# Mutating a nanobody against 5-(carboxyamino)imidazole ribonucleotide synthase

Target sequence, from the Lactobacillales enzyme (possibly a single domain): MKSNSEKGIILPPATIGIIGGGQLGQMMALAAKAMGYKVGVLDPMRDCPTSQVCDFQIVAEYTDHHALMQMAEQSDVLTYEFENVDLASLKVAQELVTIPQGTNLLAITGDRIREKNFLSSHEIPVTSYQVVEKPTDLEMAIAKLGYPSILKTSEGGYDGHGQQDINSEADLLAGQRLVAQAPCILEQRQNFTKELSVMVTRSREGIIQCFPVVENEHQHHILHQSIVPARVSQNVQDNARKIARKIAQGLELRGVLGIEFLC

Starting nanobody sequence: QVQLQESGGGLVQAGGSLRLSCAASGSSSRFNSVGWYRQAPGKQRELLASILESGKGFYADSVKDRFTISRDNAKNTVYLQINSLKPEDTAVYYCNSFFLVEGGEFESYWGQGTQVTVSS

Here is the predicted structure of the unmutated complex.
Amino acid sequence: MKSNSEKGIILPPATIGIIGGGQLGQMMALAAKAMGYKVGVLDPMRDCPTSQVCDFQIVAEYTDHHALMQMAEQSDVLTYEFENVDLASLKVAQELVTIPQGTNLLAITGDRIREKNFLSSHEIPVTSYQVVEKPTDLEMAIAKLGYPSILKTSEGGYDGHGQQDINSEADLLAGQRLVAQAPCILEQRQNFTKELSVMVTRSREGIIQCFPVVENEHQHHILHQSIVPARVSQNVQDNARKIARKIAQGLELRGVLGIEFLC
Amino acid sequence: QVQLQESGGGLVQAGGSLRLSCAASGSSSRFNSVGWYRQAPGKQRELLASILESGKGFYADSVKDRFTISRDNAKNTVYLQINSLKPEDTAVYYCNSFFLVEGGEFESYWGQGTQVTVSS
């Protein structure tokens, strides 16, 4: 029987469980293995990139509650790499095992409204937005933000699903149909010339470090390439890192987070 | 190679009880964790309860006052006691577990299911 996690440092050869077998999971696994930990990964893809450097894999969906509980029981500490892990299941898993990142990151980033509230409360610039909970709220929200704007569902919405451009009154009915499906936010559309990303880490001791600013270039709305260092001024790069540090601090981040910027 | 078999289903009147069993056989068949699920006609399969190797159990809110999961490691069997049954509990009940296969992977295995029918 594996003991529940205790306060204090988890030392090798303890087992680290990773939810997510992509590139970030692989980087975490390599670092942990170099330090002498055992590593398990949960990922739906058999032979995922991370499993190639792990001691075991549980082949299951990130939302599989039963699999998450098994991973928690087999681990001395549990970490996750991205936001599609089931929040309710992670909260239950915290009763079995330490999750250094906690569940606060997912609770904030999994909902556009909560994310906007977090950013605003920490004085981080956000685009102008209005919450639209009922179809009848949309006209007032449009009156406040004007055109052009974009309507997005507050949760979900991948690959353009759960979005509606609002460019004129002609779009009102389509927007109201989207709101009827789920609560939404209306955002003022921004003109931008580049998309940037910053990877930021925060240690247990509160030490924050940022990776070089990356410029993402898309063709036909699909990521084409990433350019390091980004082709923007030093001032833009410094500001992006400054904002990333504020986010990591405000989240009380433990681990790694990728942040995207429009400029 | 690993096979799961559910048993203990049947027809029961509302308010009644059944004890469902899930047994594993085959090479490397000792249970780690086990989940009990059900699927009513035309509905998605839903998790009802699970039990860890340690014996700690978890329950869906919809059944936590009426269902009890337990295990007997000597018999390599997991049980689901289902009490105070209602017509809406009518479904096929399945067990699921993850078993270690070659290469360090735990993969999902399902039983064939056992029918529970609750008459009013």

The site on the synthase combined a helical face (H65 to Q74, with L96 nearby), a strand (F56 to V59) and a loop carrying R46. The nanobody's CDR1 and CDR2 met the helices, while CDR3 reached target H66, paired with the strand and formed salt bridges with target R46.

All structures and binding effects here were computed, and none was measured. Numbering is sequential along each chain, and residues belong to the nanobody unless marked as the target's. Each variant was compared with the parent sequence, the best design up to that point.

## Variant 1: G104→N and F106→Y

G104→N with F106→Y, both in CDR3, was predicted to improve binding. N104 kept glycine's backbone pairing with target Q57, adding a hydrogen bond to the backbone of target C54 and packing against target D55 and F56. Y106 repeated the phenylalanine's contacts along the strand. The new contacts suggested a role for asparagine, though neither mutation was tested alone. Both entered the parent sequence.

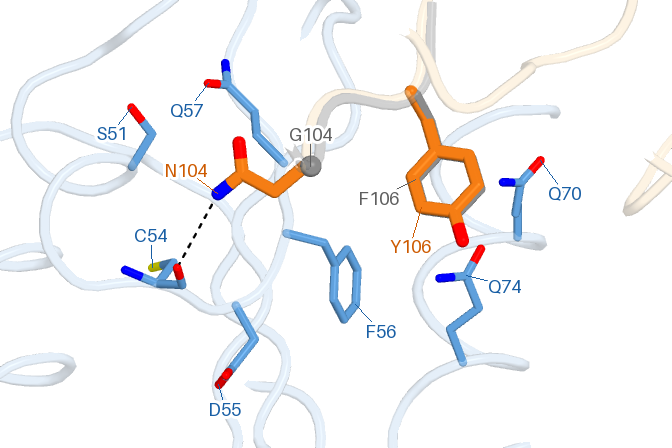
G104→N and F106→Y near target C54, D55, F56 and Q57, with old side chains gray, new ones orange and target residues blue. Only one of the repeated predictions is pictured each time, with dashes for its possible hydrogen bonds; only those that persist from model to model count as bonds in the text.

## Variant 2: F58→D and S97→D

Combining F58→D in CDR2 with S97→D in CDR3 was computed to be strongly unfavorable. F58 had covered target M69, V92 and L96, whereas aspartate only hydrogen-bonded to target H65. Position 97 stayed at the fringe of the interface. Uncovering the hydrophobic patch probably contributed to the loss.

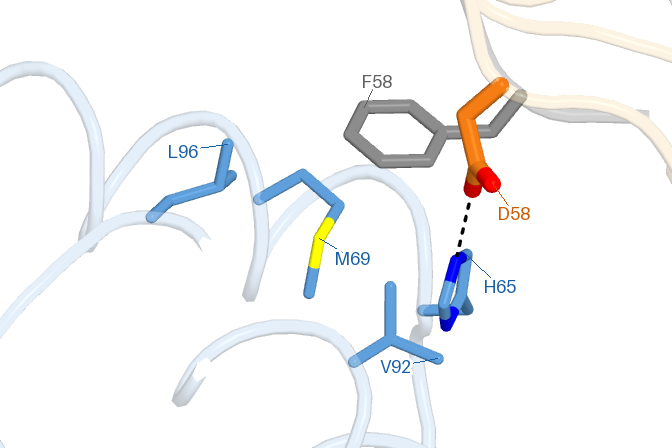
F58→D beside target H65, M69, V92 and L96.

## Variant 3: F98→V and N104→K

The CDR3 pair F98→V and N104→K was expected to hurt greatly. Valine still touched the helix but lost the ring's contacts with target I58 and A60, perhaps being too short to span the site. Lysine kept the strand pairing without the bond to target C54.

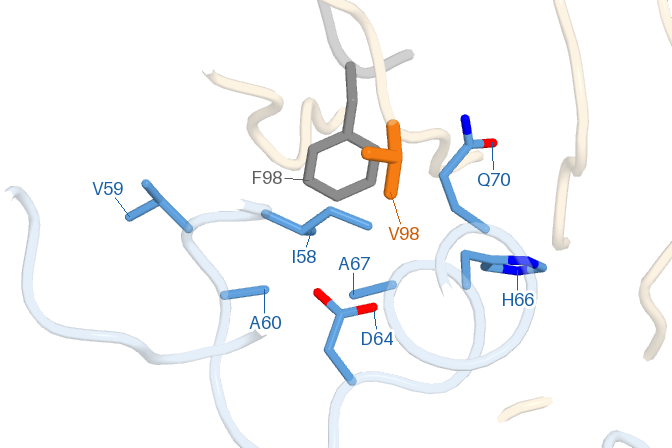
F98→V among target I58, A60, H66, A67 and Q70.

## Variant 4: S33→V and N104→G

S33→V in CDR1, with the reversion N104→G, was far inferior by the score. Valine traded serine's side-chain hydrogen bonds to target H66 and Q70 for broader packing on the helix. Glycine retained only the backbone pairing with target Q57. The added packing apparently could not offset these losses.

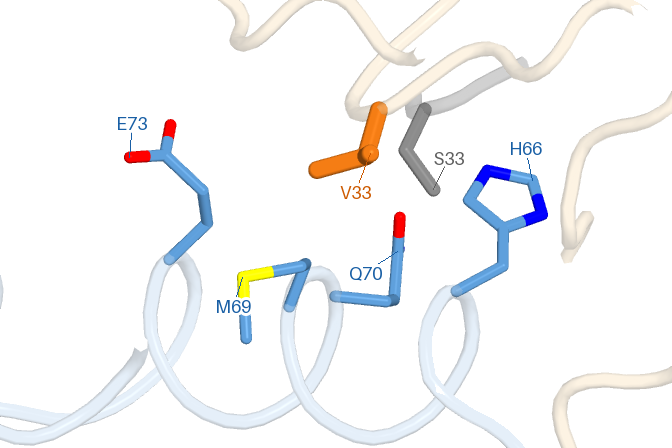
S33→V beside target H66, M69, Q70 and E73.

## Variant 5: L52→K and F58→R

Together, the CDR2 mutations L52→K and F58→R were predicted to be severely damaging. The variant could not be placed reliably on the target, so its contacts were unknown. Both original residues had rested against target M69 and L96, a nonpolar surface likely to suit charged groups poorly.

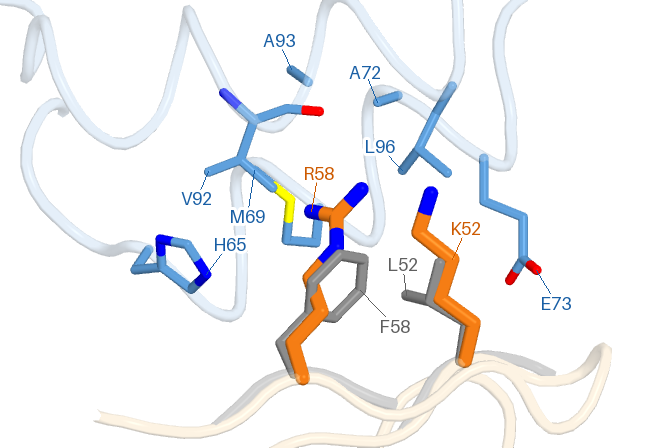
L52→K and F58→R laid onto the parent's pose, near target M69, E73, V92 and L96.

## Variant 6: G35→Y and S54→N

G35→Y in CDR1 and S54→N in CDR2 were jointly predicted to impair binding sharply. No dependable binding geometry emerged. In the parent sequence, the G35 backbone had bonded to target H66 and S54 to target E73. A tyrosine ring may have crowded that close approach to the histidine.

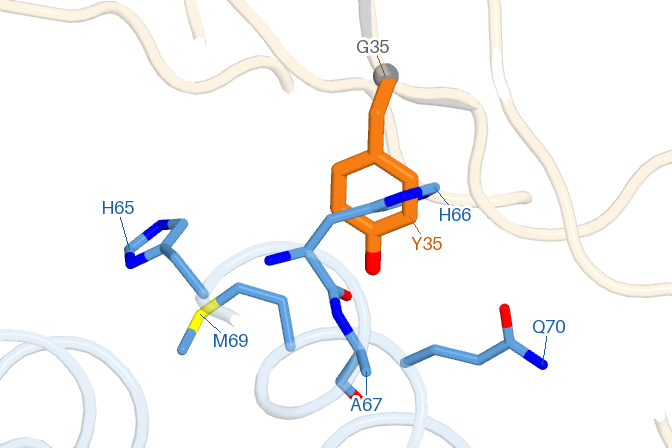
G35→Y overlaid on the parent's pose, near target H65, H66 and M69.

## Variant 7: S33→D and N104→T

S33→D with N104→T was computed to be highly unfavorable. Aspartate replaced a neutral hydroxyl with a negative charge near target E73, plausibly causing repulsion, and S54 lost a hydrogen bond to that glutamate. Threonine gave up asparagine's contacts with target C54 and F56.

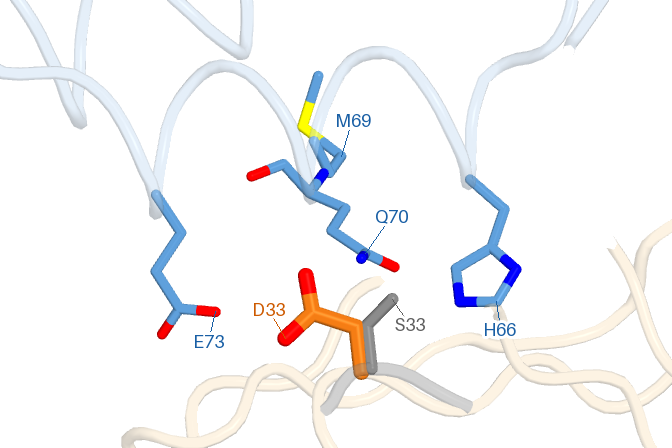
S33→D near target H66, Q70 and E73.

## Variant 8: N96→Q and Y106→H

The CDR3 mutations N96→Q and Y106→H were predicted to be tolerated, with no clear gain, so the parent sequence stayed. Glutamine preserved the amide hydrogen bond to target H66. Histidine kept the strand pairing but lost packing on target F56 and I58. CDR1's backbone bonds to target H66 disappeared, possibly balanced by new packing from S33 and S50.

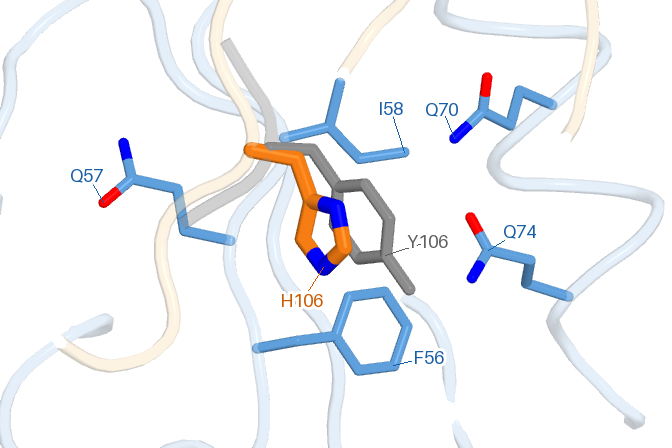
Y106→H beside target F56, Q57 and I58.

## Variant 9: G35→S and L52→M

G35→S with L52→M was about level with the parent sequence by the score and was not adopted. Serine's small side chain hydrogen-bonded to target H66 in place of glycine's backbone. Methionine covered target M69, E73 and L96 as leucine had, so both roles seemed preserved.

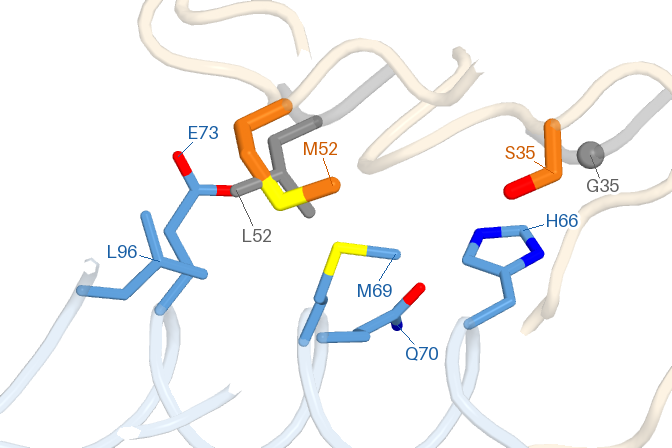
G35→S and L52→M near target H66, M69, E73 and L96.

## Variant 10: K56→F and N104→L

Pairing K56→F in CDR2 with N104→L was expected to hurt. Phenylalanine leaned on target L96 as lysine had, finding no new partner. Leucine, similar to asparagine in size but lacking its amide, lost the contacts with target C54 and F56, a plausible source of the cost.

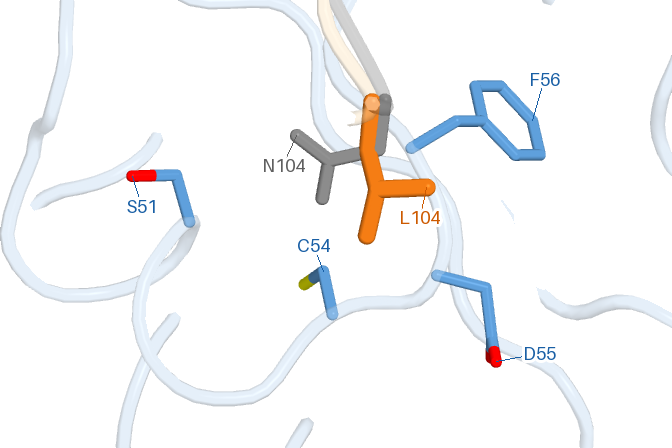
N104→L beside target C54, D55 and F56.

## Variant 11: S33→M and E105→L

The variant carrying S33→M and, in CDR3, E105→L was inferior by the score. Methionine packed against the helix without serine's hydrogen bonds. Leucine exchanged the salt bridge to target R46 for packing on target R46 and Q57, while E102 took over the bridge. That compensation made position 33 the likelier cause.

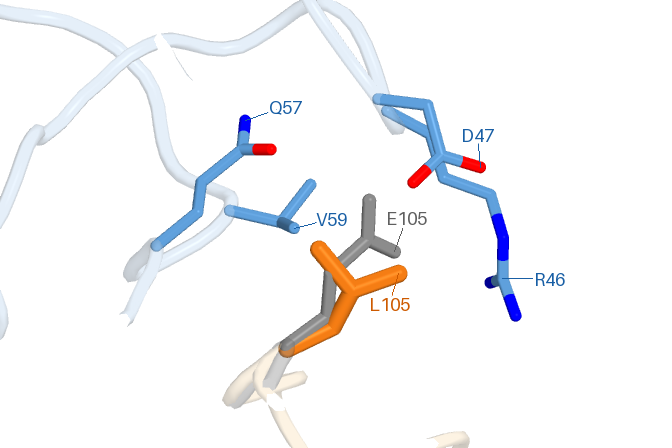
E105→L near target R46, D47, Q57 and V59.

## Variant 12: F58→Y and F98→E

F58→Y with F98→E was predicted to be very damaging. Tyrosine gained a hydrogen bond to target H65 but left target L96. Glutamate bonded to target H66, yet abandoned the ring's packing and sat near the acidic target D64. Lost nonpolar contact and repulsion probably both mattered.

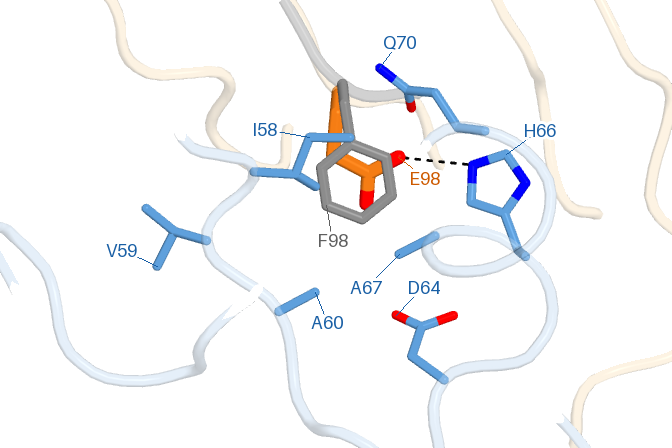
F98→E among target I58, A60, D64 and H66.

## Variant 13: L52→T and F98→L

L52→T and F98→L together were computed to be roughly neutral and were not retained. Threonine left target M69 and L96 but hydrogen-bonded to target E73. Leucine, unlike valine earlier, still reached target I58 as well as the helix, which may explain the tolerance.

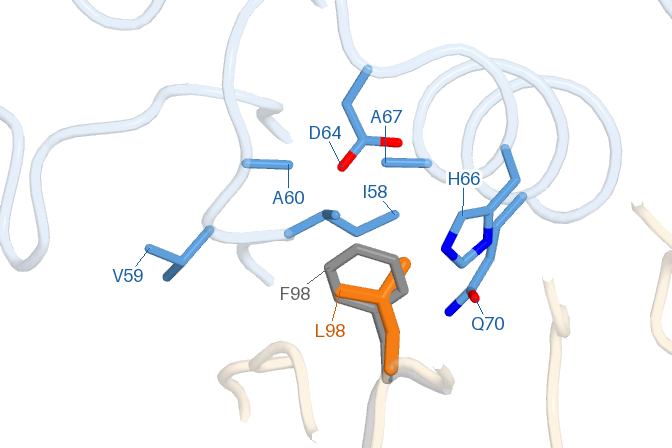
F98→L among target I58, H66, A67 and Q70.

## Variant 14: L52→F and N96→A

L52→F combined with N96→A was expected to hurt badly. Phenylalanine lost leucine's contact with target L96. Alanine could not keep the side-chain bond to target H66, and CDR1's backbone bonds to that histidine also vanished. Variant 8 had tolerated those backbone losses, pointing instead to the missing amide or the bulkier residue 52.

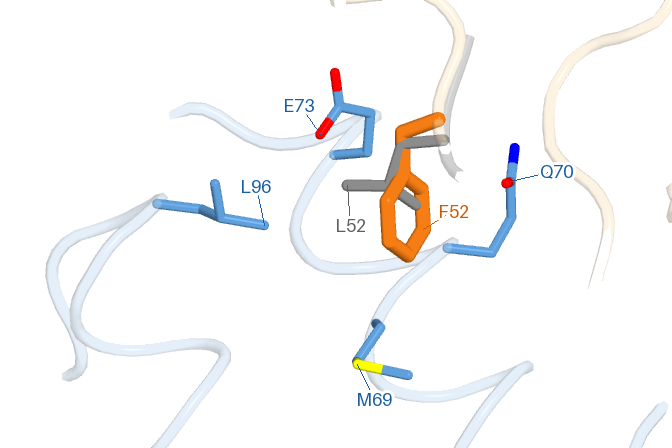
L52→F beside target M69, E73 and L96.

## Variant 15: N104→Q and Y106→H

N104→Q with Y106→H was predicted to impair binding. The longer amide kept its packing but missed target C54, while histidine touched target I58 but no longer target F56. Since Y106→H had been tolerated in another pairing, glutamine seemed the more probable cause.

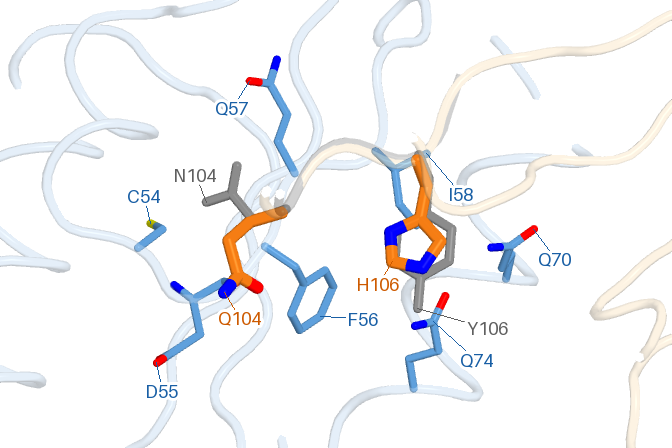
N104→Q and Y106→H along target C54 to I58.

## Variant 16: S97→V and Y106→W

The combination of S97→V and Y106→W was computed to be unfavorable. S97 had only grazed target H66, valine made no lasting contact, and tryptophan reproduced tyrosine's interactions. The contacts did not explain this result.

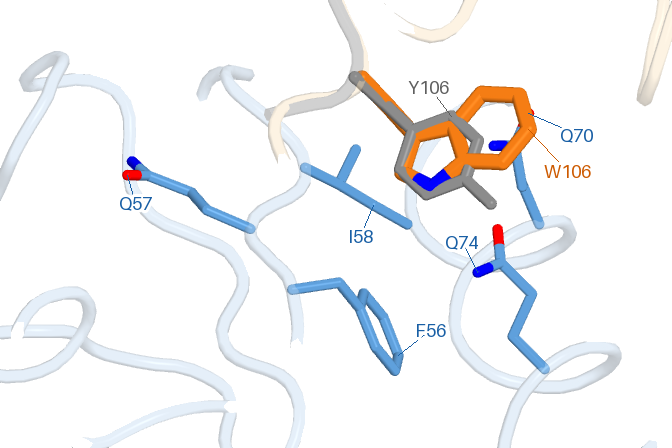
Y106→W near target F56, I58 and Q74.

## Variant 17: V34→A and E105→I

V34→A in CDR1 with E105→I was predicted to be advantageous, and both mutations were carried forward. Alanine kept the backbone bond to target H66, although S33 and G35 lost theirs. N32 and S33 gained packing on target Q70, and N32 bonded to target Q74. Isoleucine lay against target R46, giving up glutamate's salt bridge and its contacts with target D47 and V59. Relief of repulsion from target D47, a resettled CDR1, or both may have helped.

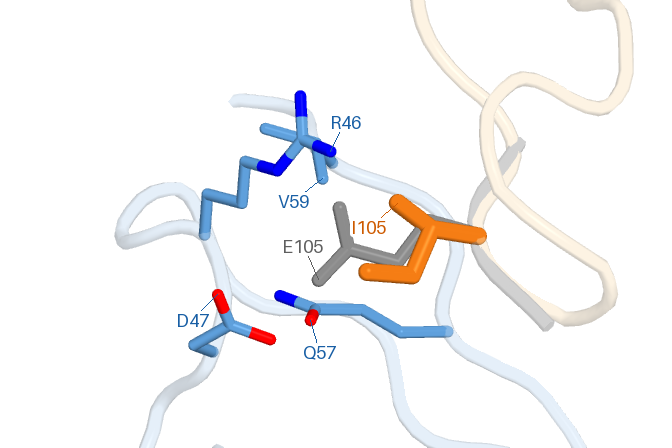
E105→I near target R46, D47, Q57 and V59.

## The design with V34→A, G104→N, E105→I and F106→Y

Variant 17 was the best design overall, superior to the start by the score and modelled with a confident interface.

Final sequence: QVQLQESGGGLVQAGGSLRLSCAASGSSSRFNSAGWYRQAPGKQRELLASILESGKGFYADSVKDRFTISRDNAKNTVYLQINSLKPEDTAVYYCNSFFLVEGNIYESYWGQGTQVTVSS

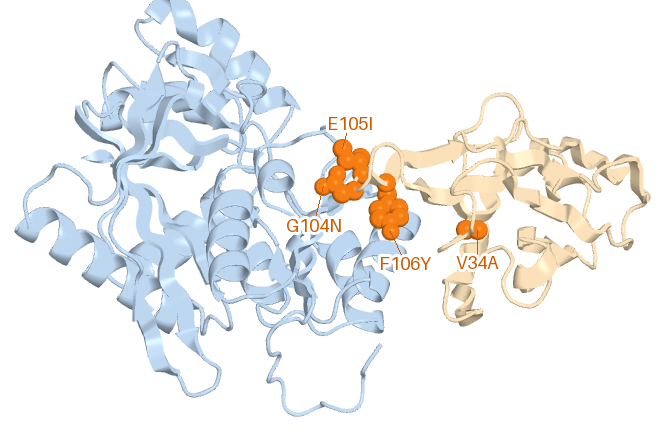
The final complex, with the target pale blue, the nanobody pale orange and side chains that differ from the start as orange spheres.

## What this target wants from a binder

Because mutations came in pairs, preferences at single positions remained inferences. On the helical face, the predictions favored neutral hydrogen-bonding groups around target H66 and Q70: serine at 33 and an amide at 96, with a small residue at 35. They favored phenylalanine at 58 over target M69 and L96, and a hydrophobic residue at 98 long enough to reach target I58. Position 52 accepted leucine, methionine or threonine.

Along the strand, they favored backbone pairing through N104 and Y106. Every variant replacing N104 fared worse, although its bond to target C54 was absent from the final model and may not be the whole reason. Position 105 could be isoleucine, with E102 and E107 forming the salt bridges to target R46.

The predictions argued against charge at 58 or 98, a large ring at 35, alanine at 96, and acidic or hydrophobic replacements for S33.